Mutating a minibinder against a bacterial CBS domain-containing protein

Target sequence: MQRTSDLLKNRTKQIWTIRPEASVFDALKLMAEKEIGALMVVDKKDKVVGIVTERDYARKIILKGKTSVKTPVKDIMTPVAKMYRVKPETLVEDCMVLMTGKHIRHLPVFDKSKFVGIISIGDVVKATISAKDSLIDHLSDYIGGKY

Starting binder sequence: SDEEMVLFFLERLLRASGVSAERRRKNREEARRFARMVAEGIERGTVEELAKSREAVDFMAEILGLSEEEAEETVRAFARGAAAQLKALQ

Here is the predicted structure of the unmutated complex.
Amino acid sequence: MQRTSDLLKNRTKQIWTIRPEASVFDALKLMAEKEIGALMVVDKKDKVVGIVTERDYARKIILKGKTSVKTPVKDIMTPVAKMYRVKPETLVEDCMVLMTGKHIRHLPVFDKSKFVGIISIGDVVKATISAKDSLIDHLSDYIGGKY
Amino acid sequence: SDEEMVLFFLERLLRASGVSAERRRKNREEARRFARMVAEGIERGTVEELAKSREAVDFMAEILGLSEEEAEETVRAFARGAAAQLKALQ
Repeated sequence: MQRTSDLLKNRTKQIWTIRPEASVFDALKLMAEKEIGALMVVDKKDKVVGIVTERDYARKIILKGKTSVKTPVKDIMTPVAKMYRVKPETLVEDCMVLMTGKHIRHLPVFDKSKFVGIISIGDVVKATISAKDSLIDHLSDYIGGKY
Repeated sequence: SDEEMVLFFLERLLRASGVSAERRRKNREEARRFARMVAEGIERGTVEELAKSREAVDFMAEILGLSEEEAEETVRAFARGAAAQLKALQ
């Protein structure tokens, strides 16, 4: 039974952020450089004000004929008041239900009021597959007489 | 280059539309050809004609799983957006 906190223990998953006044183009460059699909938007006091994703760019900029250079991140982001969020203790299975049910690919994780990370649908799927593989291996050992 | 910037924007659209890394890799040559067509259209001022290109529309329809009409609209929207973005970067 995996929890959101188990996914966050991976040290290679640095949290990347951007300012709400930064251009959408700067956000795209950072996402491409770091090979991620979402950035947390934080103000100059490091307070979370929203989340911006490649889907926001696709739906609100490129296919609408707007320019990412002239559009600030705050104009296309999901503001913090409208973000779905989870807790470190939330079960990975519940994260998958929320992501599929709300058609979102990223979930910010908050420990009370403190932002502590982002999990992606890829993280959740990978963890779910690994758990099933481990169960299959365990049952195989049991059937093979290791009980 | 303009082709590389158009390809950069195309890659972002494909990722956002759910095209897997495997499919993007397998279609890299076609994506580059499409990006070149867009870049050339921008240079020549013929961006609006790309939606009439069977090659451009077929690529978009195939990679995104769209009907021909949806693909035409997407090619048009993408090419216009790419043109605006390149101009803003100058």

Nothing here is measured: all structures and effects on binding are a model's predictions.

1. Q: What does Q85L, in the binder's fifth helix, do to the starting design? A: Predicted affinity falls sharply. Binder Gln85 hydrogen-bonds to target Tyr57 and to both the side chain and backbone of Ser68, and rests against Ile62 and Thr67. Leucine's side chain cannot form these bonds, which may be why the variant has no reliable modelled placement on the target. The start remains the running best.

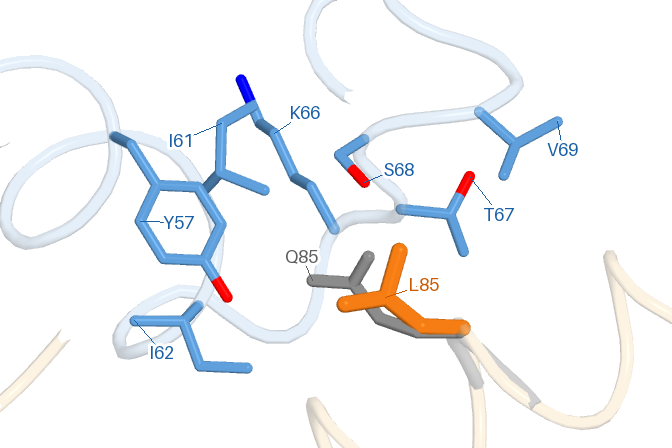
Q85L laid onto the earlier design's pose near target Tyr57, Thr67 and Ser68, with the old side chain gray, the new one orange and target residues blue. Each close-up shows one of several predicted models, with close polar atoms joined by dashes; the text goes by what most predictions agree on, which may be fewer bonds.

2. Q: How does F8R, in the binder's first helix, fare? A: It is predicted to impair binding greatly. Binder Phe8 lies against target Leu28 and Ala32, a nonpolar surface that probably offers little to a charged arginine. The variant's placement is too uncertain to assign new contacts.

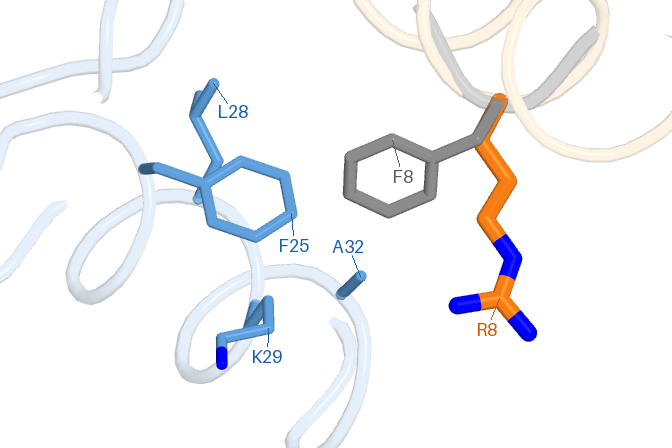
F8R laid onto the earlier design's pose, with target Phe25, Leu28, Lys29 and Ala32.

3. Q: What follows from F9S, at the next binder position? A: Predicted affinity decreases. Binder Phe9 meets the ring of target Phe25, and with serine the model finds no dependable binding arrangement. A small polar side chain probably cannot replace the contact between two aromatic rings.

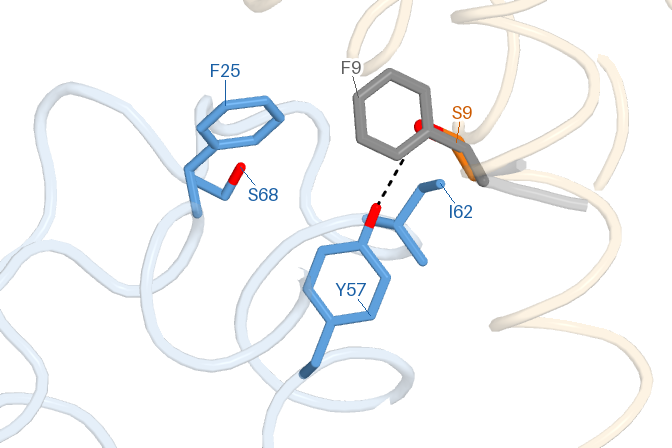
F9S with target Phe25, Tyr57, Ile62 and Ser68.

4. Q: What happens when A16G removes a methyl group from the first helix? A: Predicted affinity rises sharply. Binder Ala16 touches target Glu54 and Arg55, and its backbone hydrogen-bonds to Arg105. Glycine keeps only the hydrogen bond, while binder Leu13 gains contact with target Ala58 and Ile62. Glycine usually destabilizes a helix, but here losing the methyl may let the helix settle more snugly against the target. A16G is carried forward in the running best.

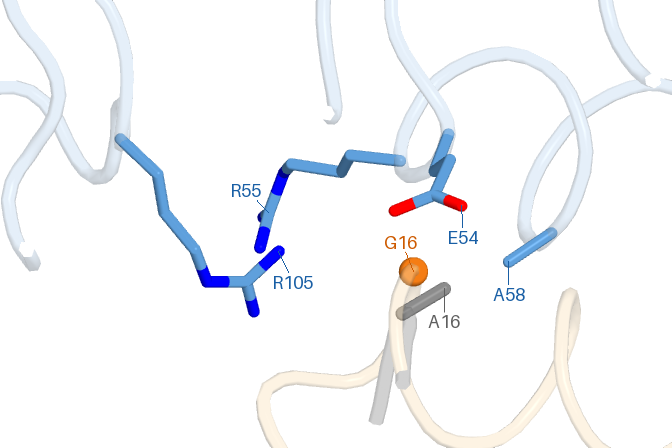
A16G with target Glu54, Arg55, Ala58 and Arg105.

5. Q: What is the effect of M5A, near the start of the first helix? A: The mutation is predicted to impair binding. Binder Met5 reaches target Phe25, whereas alanine makes no consistent contact with the target. Methionine's length is probably needed to help cover that ring, and Met5 stays.

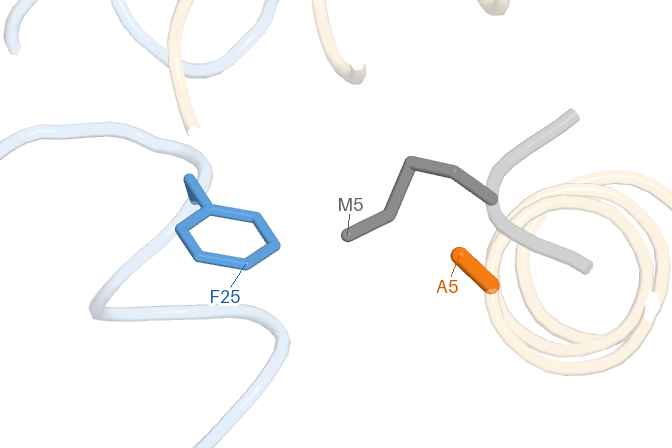
M5A with target Phe25.

6. Q: How does R15K, exchanging one positive residue for another in the first helix, compare with the running best? A: Predicted affinity falls steeply. Both side chains lie against target Glu54 and form a salt bridge with it, so these contacts do not explain the loss. Arginine's flat guanidinium group may offer a hydrogen-bonding geometry that lysine cannot match. The binder keeps Arg15.

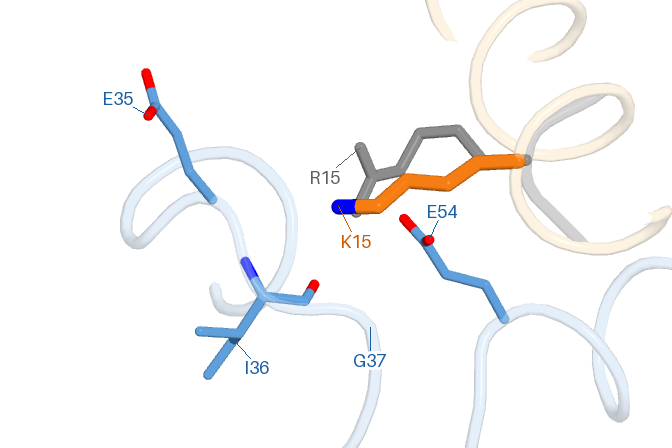
R15K with target Glu35, Ile36, Gly37 and Glu54.

7. Q: What does S17M do at the far end of the first helix? A: Predicted affinity increases. Binder Ser17 only grazes target Ala58 and Arg105, while methionine makes real contact with Ala58. The longer, nonpolar side chain plausibly fills space that serine leaves open. S17M joins A16G in the running best.

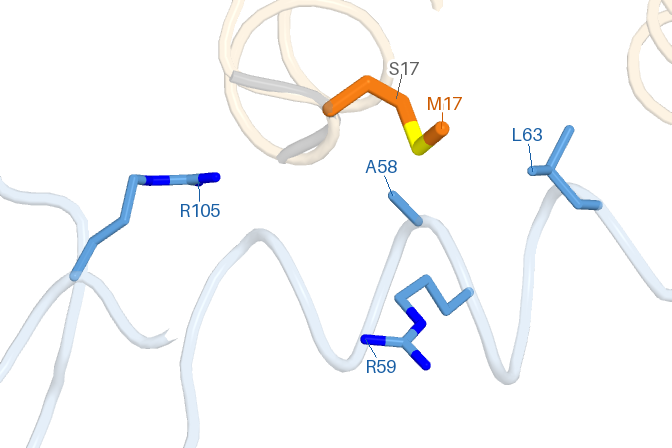
S17M with target Ala58, Arg59, Leu63 and Arg105.

8. Q: What comes of Q85E, which turns an amide in the fifth helix into a carboxylate? A: It is predicted to improve binding greatly. In the running best, binder Gln85 hydrogen-bonds to target Tyr57 and Ser68 and touches Thr67. Glutamate gives up the Tyr57 bond but sits against Thr67 and Ser68, bonding to both the side chain and backbone of Ser68. Two accepting oxygens may suit the serine's hydroxyl and backbone NH especially well. Elsewhere, binder Phe8 trades target Ala32 for Phe25, and binder Thr74 reaches target Leu63. Q85E is carried forward.

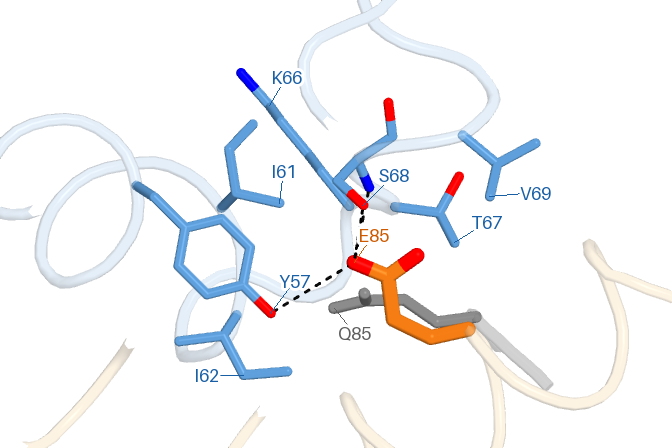
Q85E with target Tyr57, Ile62, Thr67 and Ser68.

9. Q: How does M17L, a branched side chain in place of a straight one, fare? A: Predicted affinity is about the same. Leucine contacts target Ala58 as methionine does, although binder Thr74 loses target Leu63. Either nonpolar side chain seems adequate here, and the running best keeps Met17.

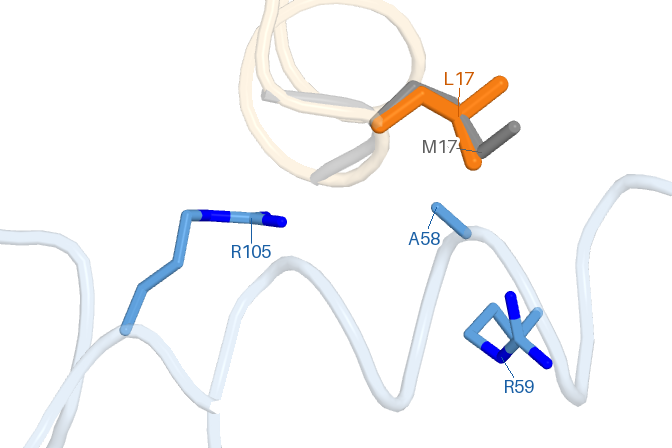
M17L with target Ala58, Arg59 and Arg105.

10. Q: What does E85M do in the fifth helix? A: Predicted affinity decreases greatly. Methionine touches target Ile62 and Thr67 but loses both of glutamate's hydrogen bonds to Ser68, and binder Thr74 parts from target Leu63. Binder Phe8 and Met17 gain contact with target Ala32 and Leu63 respectively, and the backbone of binder Phe9 bonds to target Tyr57. These additions apparently cannot make up for the Ser68 bonds.

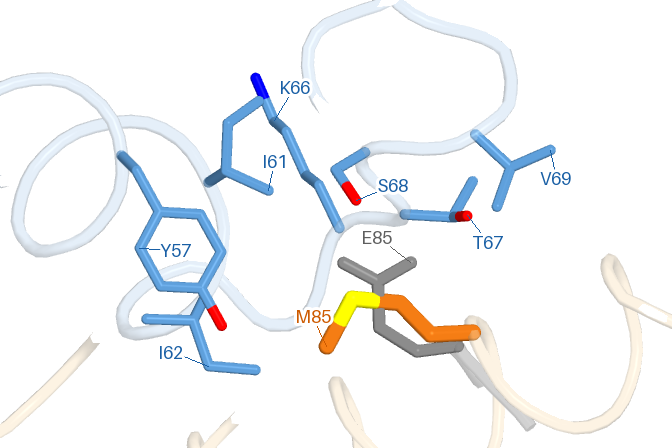
E85M with target Tyr57, Ile62, Thr67 and Ser68.

11. Q: What happens when A84E places a second glutamate beside binder Glu85? A: Predicted affinity is essentially unchanged. Alanine and glutamate both merely brush target Thr67, so the position probably lies too far toward the rim for this charge to matter. The mutation is not kept.

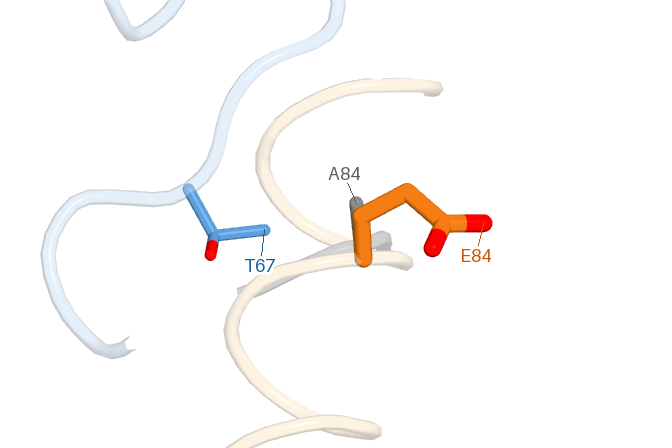
A84E with target Thr67.

12. Q: What is the effect of F9Y, which adds a hydroxyl to a ring in the first helix? A: Predicted affinity holds roughly steady. Tyrosine preserves the contact with target Phe25, though binder Phe8 loses target Phe25 and Lys29. Taken with F9S, this suggests that the ring is what matters at position 9. The running best keeps Phe9.

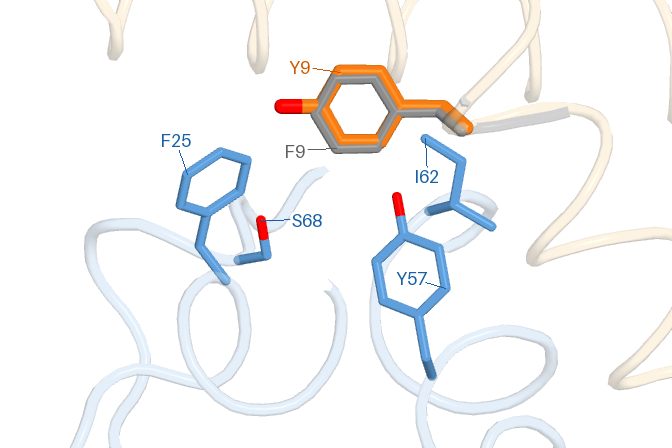
F9Y with target Phe25, Tyr57, Ile62 and Ser68.

13. Q: How does G16F, in the first helix, compare with the running best? A: It is predicted to impair binding severely. Phenylalanine retains the backbone hydrogen bond to target Arg105 and adds contacts with Arg55 and Ala58, while binder Phe9 and Ala88 reach target Tyr57 and Lys70 respectively. However, binder Leu13 and Met17 both lose target Ala58, and binder Arg15 loses its backbone bond to target Arg105. The ring seems to act as a wedge, making its own contacts at its neighbours' expense.

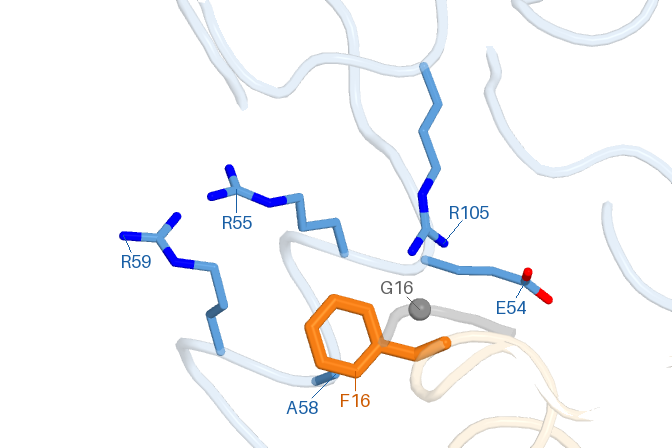
G16F with target Glu54, Arg55, Ala58 and Arg105.

14. Q: What follows when E85F puts an aromatic ring in the fifth helix? A: Predicted affinity falls a long way, and the model cannot place the variant reliably. Phenylalanine is bulky and cannot reproduce glutamate's hydrogen bonds to target Ser68. As with E85M, the missing bonds are a likely cause.

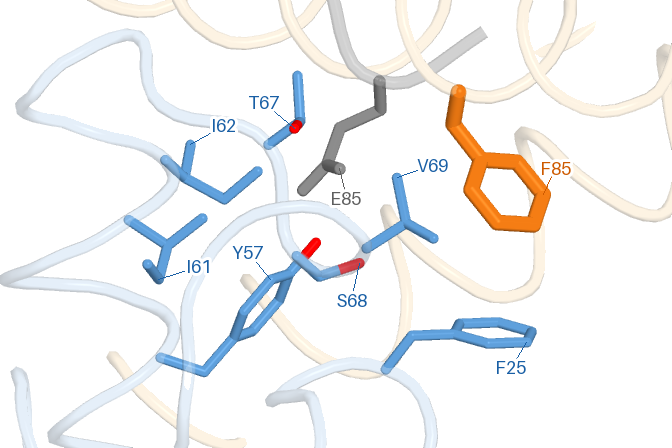
E85F with target Phe25, Tyr57, Thr67 and Ser68.

15. Q: What does G16R, a flexible, charged side chain in the first helix, bring? A: Predicted affinity decreases sharply. Binder Gly16 engages target Arg105 through its backbone, whereas the variant yields no trustworthy complex. Repulsion from target Arg55 and Arg105 could contribute, but crowding is the simpler inference, since uncharged alanine and phenylalanine also trail glycine.

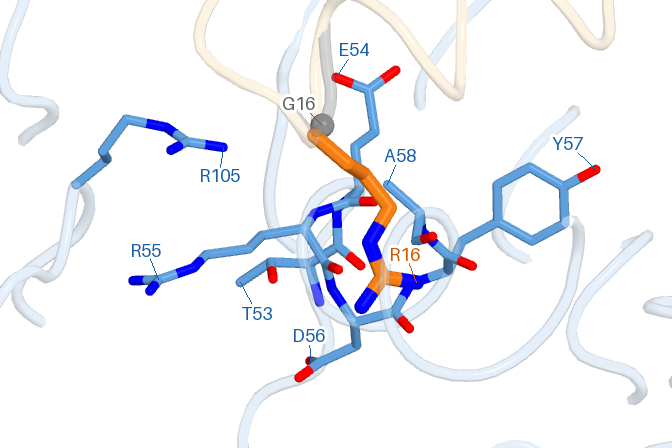
G16R laid onto the earlier design's pose, with target Glu54, Arg55, Ala58 and Arg105.

16. Q: How does E85L fare in a binder that now carries A16G and S17M? A: It is predicted to impair binding greatly. Leucine has no polar group to take over glutamate's bonds to target Ser68, and again no dependable placement emerges. The preference for a hydrogen-bonding side chain here appears to persist after the changes in the first helix.

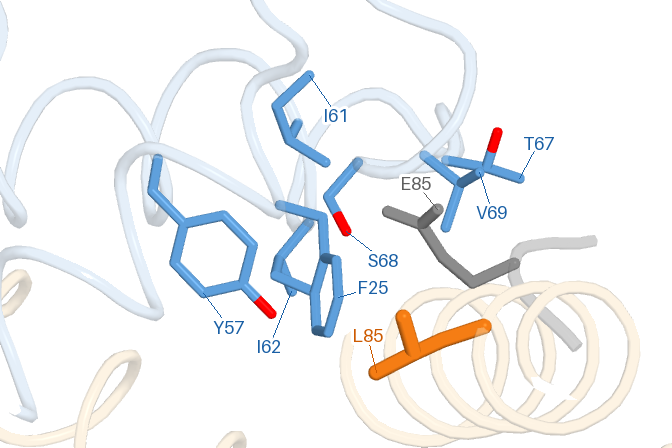
E85L with target Phe25, Tyr57, Thr67 and Ser68.

17. Q: What is the result of F8I, exchanging one nonpolar residue for another in the first helix? A: Predicted affinity falls. Binder Phe8 spans target Phe25, Leu28 and Lys29, while isoleucine holds no lasting contact, and binder Thr74 also loses target Leu63. Together with F8R, this suggests that the site needs the reach and broad nonpolar face of a ring.

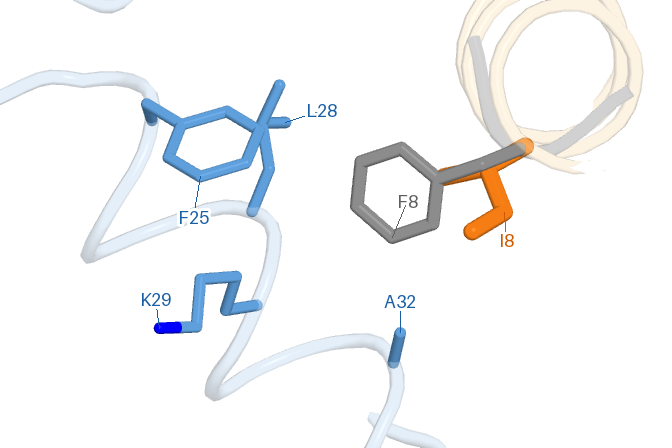
F8I with target Phe25, Leu28, Lys29 and Ala32.

The best variant overall is A16G+S17M+Q85E, with a confidently modelled interface and a predicted affinity far above that of the start.

Final binder sequence: SDEEMVLFFLERLLRGMGVSAERRRKNREEARRFARMVAEGIERGTVEELAKSREAVDFMAEILGLSEEEAEETVRAFARGAAAELKALQ

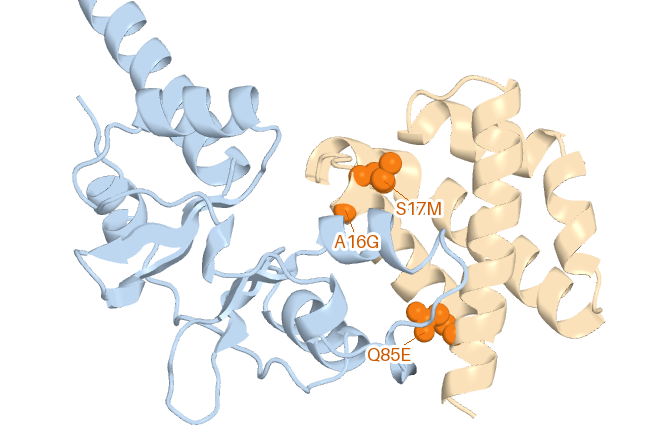
The whole final complex, with the target pale blue, the binder pale orange and the side chains that differ from the start as orange spheres.

The predictions favor a binder that holds this target with its first and fifth helices. In the first, they favor a long nonpolar side chain at position 5, phenylalanine at 8 and phenylalanine or tyrosine at 9, all gathered around target Phe25. Further along, they favor arginine at 15 against target Glu54, glycine at 16 with its backbone bonded to target Arg105, and methionine or leucine at 17 against target Ala58. In the fifth helix, position 85 does best with a side chain that hydrogen-bonds to target Ser68, with glutamate well ahead of glutamine, while position 84 accepts alanine or glutamate.

Other modelled contacts are untested by mutation. Binder Arg12 forms a second salt bridge to target Glu54; binder Leu13, Thr74, Ala77 and Phe78 cover the target's Ile62 and Leu63 patch; and binder Ala88 and Leu89 meet target Val69.

The predictions argue against shortening position 5 to alanine, removing the ring at 8 or 9, substituting lysine at 15, adding bulk at 16 and placing a nonpolar side chain at 85, even where such a mutation creates new contacts.